Scientist: The target is ApaG from Alphaproteobacteria. Its binding site mixes exposed strand backbone, hydrophobic side chains and several acidic residues. How does a small protein cover the greasy parts while satisfying the polar groups between them?

The target sequence is: MYRQTTHGIEVTARPEFLEDESAPEKSRWFWAYTIIIANHSERTVQLESRFWRITNAAGKVEEISGPGVIGEQPILTPGDSFQYTSGCPLDTESGTMFGHYIMRLADGNSLVVKIPPFSLDLPSKKRTLN

The starting design, an 83-residue minibinder, is: MRREAIVDLGNGILVYVLKDPKEDYWLVKLIRDGKETNYKFETFDQILDWLKENFSDDKLKFAKRILEIMHRELMEYIEEQNQ

Backbone model:
């Protein structure tokens, strides 16, 4: 479980490898990741923008910035939460992701809310003993 | 609380799937050539059928899987709230 709280805003990340959708023979590995953002603060926040840094096993870095998440800018009142699922393709069999969200407050100020670093790994292939 | 998924089908085509647990329908946004078309579906399976009828490429399998994961996460959340 990857989880981090900044300013009372909790971010959880749940990566999942997509074996059937991947094609290792073509150097294509796919992960899904589900992000859960929970407002445990007493303030209303609006998710304004996102930043992601994705690093593959060869050390290749990609950075993505943009408004909201997947074109949405949800408003989270105290106790609200928001969840989304998206995909991350890699050209290596492992990598890492981390970043942050910019949250807008009602007074016009902003908070930087950290996304916990998480690994994109192949699942364990350990054999089950009988 | 709203649950979302986005699927990039390539060539500038995006499918955006939204479920508000308070509503009895799903919203789908199709973005193609910079234009947005909105759909309502009663069930998640209808979205999967719509996707198969309107798109045929090797990325459809990935799109289906992302939507299925989002759907699973939503159902698990609803179950946890009903303890």
């Amino acid at each position: 479980m990857y989880r981090q709280t900044t300013h009372g805003i909790e971010v959880t990340a749940r990566p999942e490898f997509l074996e059937d959708e991947s094609a290792p023979e073509k150097s294509r590995w796919f992960w899904a990741y589900t992000i859960i953002i929970a407002n445990h603060s007493e303030r209303t926040v609006q998710l304004e923008s996102r930043f992601w840094r994705i690093t593959n096993a060869a050390g290749k870095v990609e950075e993505i910035s943009g408004p909201g998440v997947i074109g949405e800018q949800p408003i989270l009142t105290p106790g609200d939460s928001f969840q989304y699922t998206s995909g991350c393709p890699l050209d290596t069999e492992s990598g890492t992701m981390f970043g942050h969200y910019i949250m807008r407050l009602a007074d016009g100020n902003s908070l930087v809310v950290k996304i916990p670093p998480f690994s994109l790994d192949l699942p364990s292939k350990k054999r089950t003993l009988n | 609380m709203r649950r979302e998924a986005i699927v990039d089908l390539g060539n500038g085509i995006l499918v955006y799937v939204l479920k508000d647990p308070k509503e009895d329908y799903w919203l789908v946004k199709l973005i193609r050539d910079g234009k947005e078309t909105n759909y309502k579906f009663e069930t998640f399976d209808q979205i999967l059928d719509w996707l198969k009828e309107n798109f045929s490429d090797d990325k459809l399998k990935f799109a289906k899987r992302i939507l299925e994961i989002m759907h699973r996460e939503l159902m698990e959340y609803i179950e946890e709230q009903n303890q």

Colleague: It uses two surfaces. The binder's sheet meets the target around I70, E72 and Q83, while its second helix lies across target residues including E16, L18, F30 and T85. All the structures and outcomes here are computed rather than measured, so real binding may differ. Each mutant is compared with the reference, meaning the best design so far.

Scientist: What does I66T, in the binder's second helix, do?

Colleague: Computed binding goes down. I66 rests against the target's A32 and T85, and the mutant has no reliably predicted pose. Threonine keeps the branched shape but is smaller and carries a hydroxyl, which probably suits this patch less well.

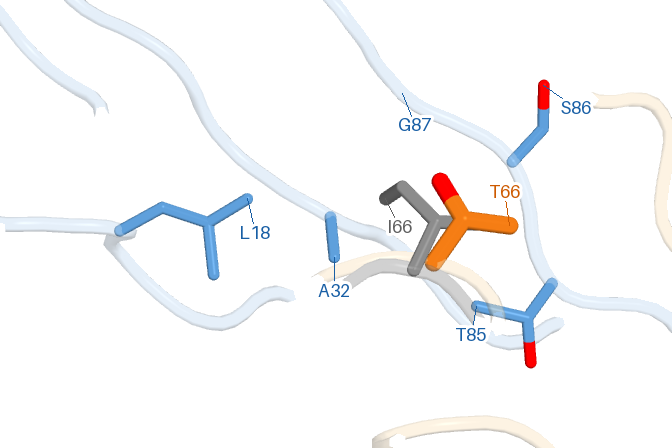
I66T laid onto the reference pose near target L18, A32 and T85, with the old side chain gray, the new one orange and target residues blue. Each close-up shows one of several predicted models, with close polar atoms joined by dashes; the description keeps to bonds found in a majority of the models.

Scientist: And I66P, at the same position?

Colleague: Computed binding goes down sharply, again without a dependable pose. Proline lacks the backbone NH that a helix uses for hydrogen bonding, so it may distort the helix as well as disturb the packing against target A32 and T85. I66 stays.

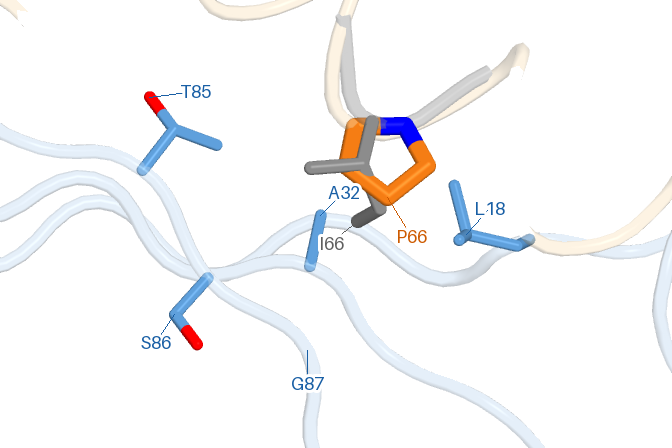
I66P laid onto the reference pose beside target A32, T85 and S86.

Scientist: How about F62Y together with I69R, both on that helix?

Colleague: The pair sends computed binding far down and is dropped. In the reference, F62 touches target L18, F30 and G87, and I69 touches target E16 and T85. Both edits bring polar groups to packed positions, a plausible cost, but the mutant's pose is uncertain and neither edit can be blamed alone.

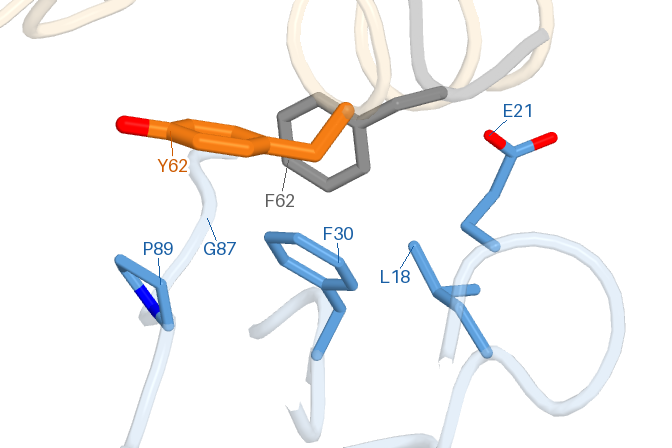
F62Y with target L18, E21, F30 and G87.

Scientist: What happens with E4G, in the first strand?

Colleague: Computed binding goes up by a large margin, and this mutant becomes the reference. E4 lies against target F82 and makes a backbone hydrogen bond with Q83, but it also holds a negative charge near the target's E72. G4 has no side chain and bonds to the backbone of target T85. Relief of repulsion, perhaps with room for closer strand pairing, is the likely reason. Nearby, binder M1, R2 and R3 gain contacts with target L76, E72 and S81 respectively, while binder Y16 loses its hydrogen bond to target I70 and its contact with E72.

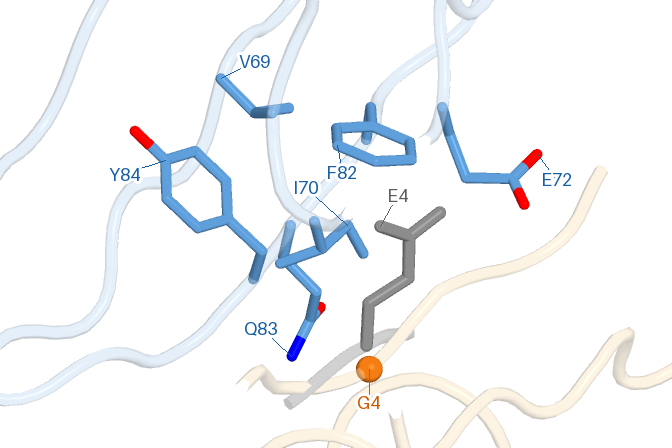
E4G with target E72, F82 and Q83.

Scientist: Suppose A5T in the first strand is combined with Y77Q in the second helix.

Colleague: Computed binding goes down, so neither is kept. T5 retains alanine's contact with target T85 and adds a hydrogen bond to its backbone. Y77 only grazes target S81 and Q83, whereas Q77 leans on target I36. Elsewhere, binder K61, I66 and E73 lose contacts with target D20, S86 and Q83. Those losses along the helix may outweigh the gains, though the edits cannot be separated.

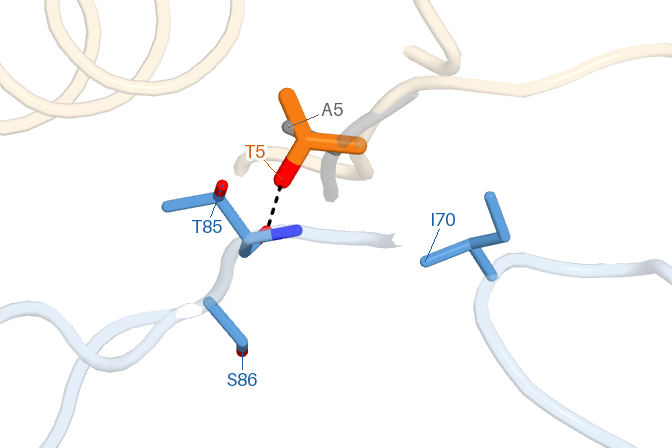
A5T with target I70, T85 and S86.

Scientist: What about D45S in the first helix, with F62I in the second?

Colleague: Computed binding goes up, and both join E4G in the reference. Binder position 45 makes no lasting target contact either way. At 62, isoleucine keeps target F30, gives up L18 and G87, and picks up E21. Some neighboring contacts also disappear, including binder I66 with target A32. A smaller side chain may seat the helix better, but the contacts don't clearly explain the gain, and D45S could contribute indirectly.

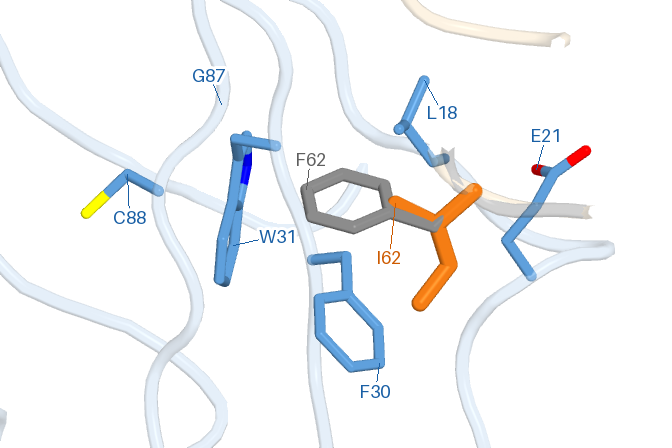
F62I with target L18, E21, F30 and G87.

Scientist: How does I66A fare on this background?

Colleague: Computed binding goes down steeply. Here I66 lies along target T85, S86 and G87, while the alanine mutant cannot be placed with confidence. Alanine is comfortable in helices, so the loss of nonpolar bulk is the likelier problem.

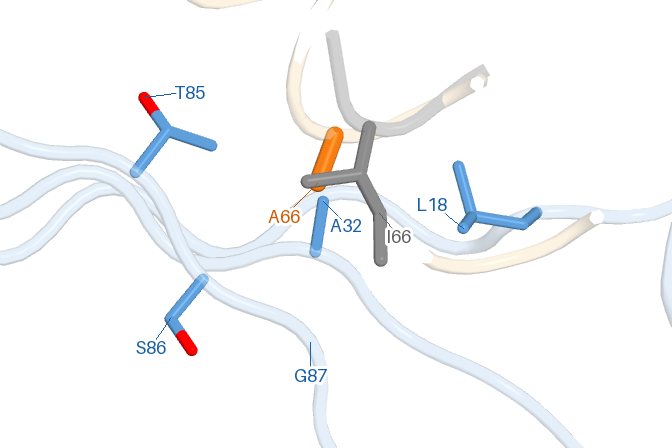
I66A with target T85, S86 and G87.

Scientist: And R65V, one residue earlier?

Colleague: That takes computed binding down. R65 forms a salt bridge with target E16 and rests on L18 and E21. Valine keeps the packing but not the bridge. The lost charge pair could matter, but so could valine's branching near the backbone, which helices tend to disfavor. R65 is retained.

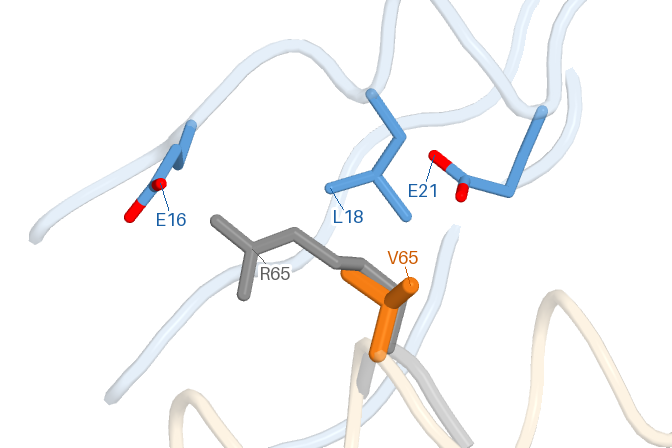
R65V with target E16, L18 and E21.

Scientist: Back in the first strand, what does R3F do?

Colleague: Computed binding goes up, and the edit is carried forward. R3 hydrogen-bonds to the backbone of target S81 and touches F82 and Q83, while F3 keeps only Q83. Its neighbors rearrange: binder M1 moves from target L76, D80 and F82 to S81 and Q83, and binder R2 gains a hydrogen bond to the backbone of target I75. Phenylalanine suits strands and may help this segment settle against the target.

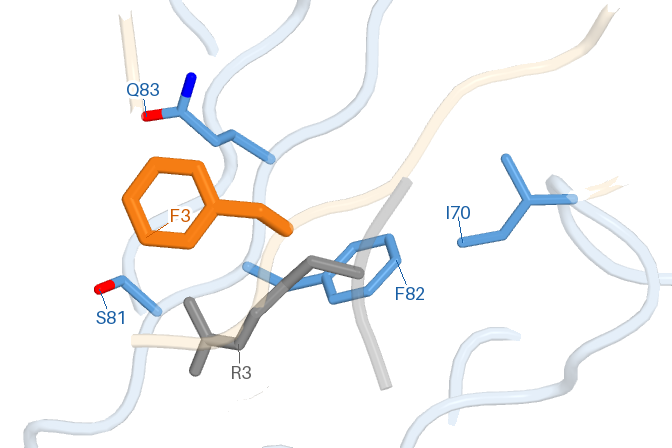
R3F with target S81, F82 and Q83.

Scientist: What comes of L18W in the second strand plus K61Y in the second helix?

Colleague: Computed binding stays about level, and the reference stands. The binder's L18 contacts target I70 and E72, but W18 reaches only E72. Y61 remains against target E21 without lysine's hydrogen bond to the D20 backbone. Other contacts come and go, so the larger rings seem to trade interactions without a net benefit.

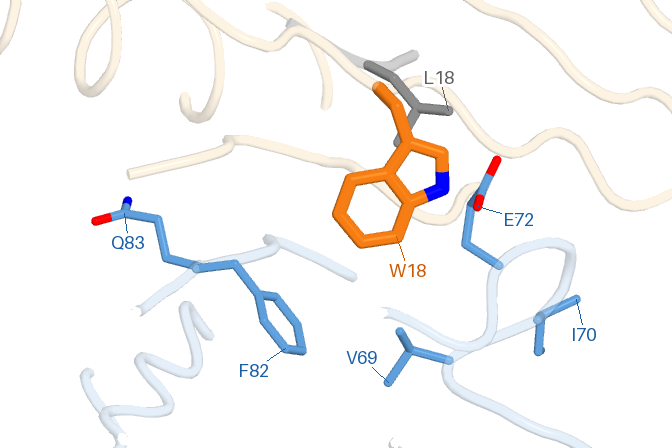
Binder edit L18W with target V69, I70 and E72.

Scientist: What if the helix carries R65H?

Colleague: There is little change in computed binding, so arginine stays. Histidine loses the salt bridge to target E16, keeps the packing against L18 and E21, and adds a hydrogen bond to E21. The bridge therefore looks dispensable here, and its loss alone may not explain the valine result.

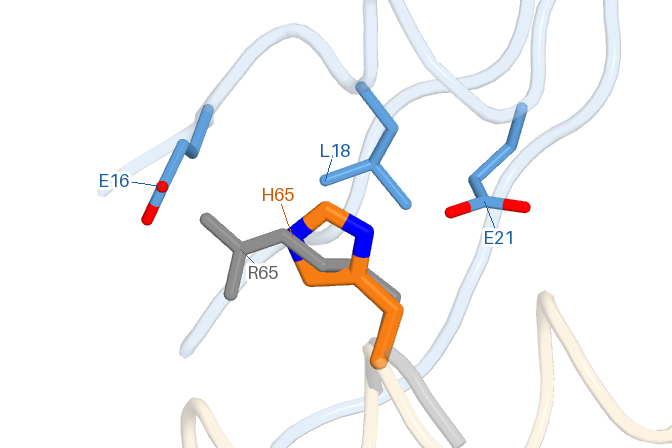
R65H with target E16, L18 and E21.

Scientist: And I62E, which puts a charge on that helix?

Colleague: Computed binding holds roughly steady, and I62 remains. Isoleucine touches target E21 and F30, whereas glutamate keeps F30 and forms a salt bridge with target R28. However, binder K59 now sits near that same positive R28, and binder I69 loses target E16. These effects may cancel.

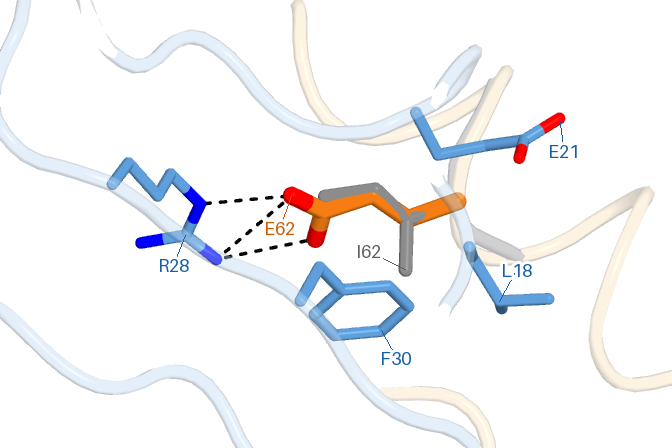
I62E with target E21, R28 and F30.

Scientist: How do A5D and K29E, in the first and third strands, do together?

Colleague: With both, computed binding goes down, and they are set aside. Binder position 5 only brushes the target before and after. K29 has a salt bridge with target E72, which E29 gives up, lying against target I70 instead. Reversing that charge is a plausible cause, although aspartate is also a poor strand former and may share the blame.

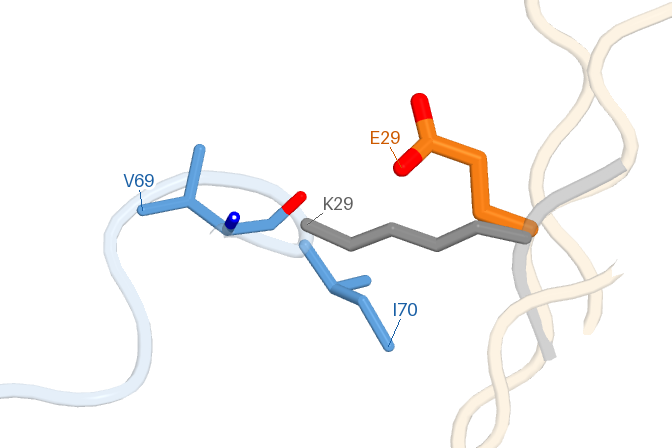
K29E, with the old binder laid onto the new pose, near target V69 and I70.

Scientist: What does M1T do at the binder's N-terminus?

Colleague: It leaves computed binding about where it is, and is not adopted. Methionine lies against target S81 and Q83, while threonine touches S81 and hydrogen-bonds to it. A small polar residue seems able to stand in at this loop position.

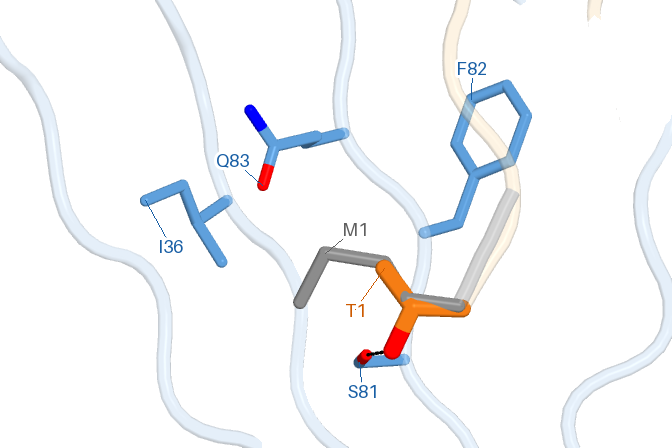
M1T with target S81, F82 and Q83.

Scientist: And I6K, further along in the first strand?

Colleague: Computed binding is essentially unchanged, so I6 stays. Isoleucine contacts target I70, Y84 and S86. Lysine keeps only I70 of those and brings its charge near target R50. Both make the backbone hydrogen bond with target T85, which suggests that strand pairing matters more here than the side chain.

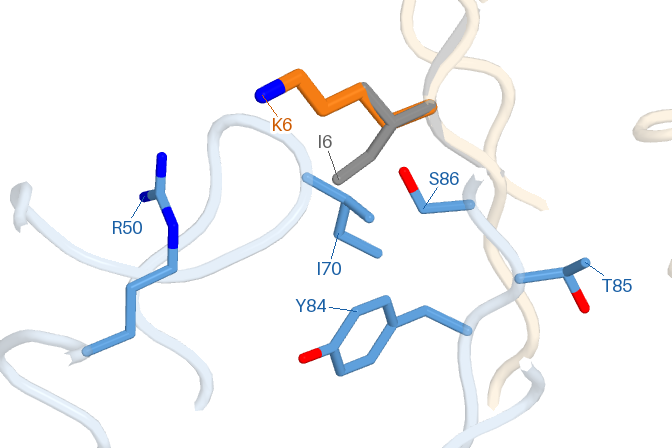
I6K with target R50, I70, Y84 and T85.

Scientist: What about R2K in the first strand, with Y25F in a loop?

Colleague: Computed binding hardly moves, and neither edit is kept. K2 loses arginine's hydrogen bond to the backbone of target I75 but preserves the contact with F82 and the backbone pairing with Q83, which may be enough. Binder position 25 has no consistent target contact with either ring.

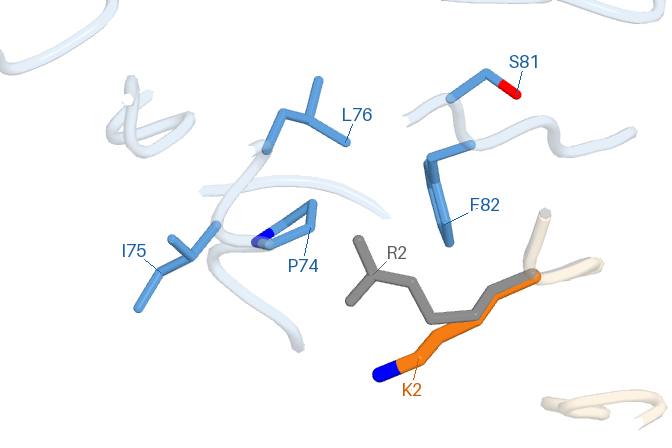
R2K with target I75, S81 and F82.

Scientist: How does the second helix respond to R65A with I66V?

Colleague: Computed binding remains about the same, as does the reference. A65 loses the salt bridge to target E16 yet still touches L18 and E21, and V66 keeps isoleucine's contacts with target T85 and S86. Valine apparently supplies enough nonpolar bulk at 66. Tolerance of alanine at 65 hints that valine's trouble there is shape or helix preference, though the paired edit and different background leave that uncertain.

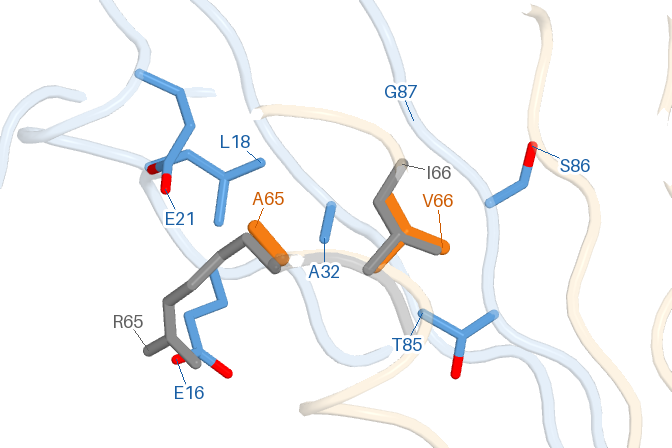
R65A and I66V with target E16, L18, E21, T85 and S86.

Scientist: Which design comes out best overall?

Colleague: The one carrying R3F, E4G, D45S and F62I. Its computed binding is far above the start's, and its interface is predicted with confidence.

Its sequence is: MRFGAIVDLGNGILVYVLKDPKEDYWLVKLIRDGKETNYKFETFSQILDWLKENFSDDKLKIAKRILEIMHRELMEYIEEQNQ

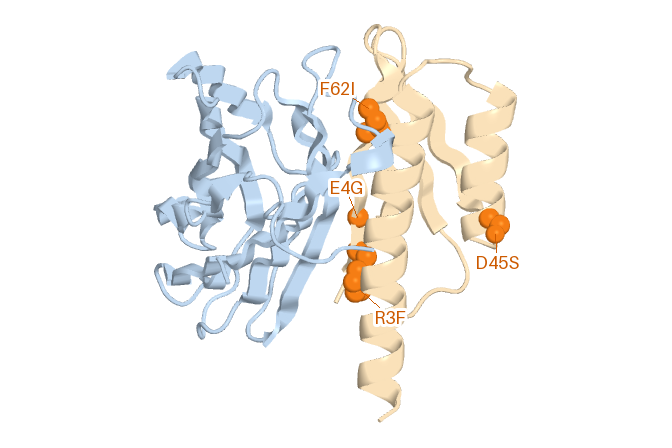
The whole final complex, with the target pale blue, the binder pale orange and side chains that differ from the start as orange spheres.

Scientist: So what does this target want from a binder?

Colleague: The predictions favor a first strand that pairs through binder positions 2, 4 and 6 with the backbone of target Q83 and T85. Glycine is strongly preferred to glutamate at 4, and phenylalanine is preferred to arginine at 3. Beside that strand, binder Y16 and L18 cover target I70, and binder K29 offers a positive charge to target E72. Acidic side chains near E72 look best avoided.

On the second helix, the predictions favor a branched, nonpolar residue at 66 against target T85 and S86. Isoleucine serves, valine appears tolerated, and threonine, alanine and proline all lower computed binding. Position 62 covers target F30 with either isoleucine or glutamate. Position 65 lies on target L18 and E21 and accepts arginine, histidine or, alongside I66V, alanine, while valine is disfavored. Binder I69 against target T85, and the salt bridges from binder R72 and E73 to target E16 and R14, complete the modelled interface, though no mutant isolates their contributions.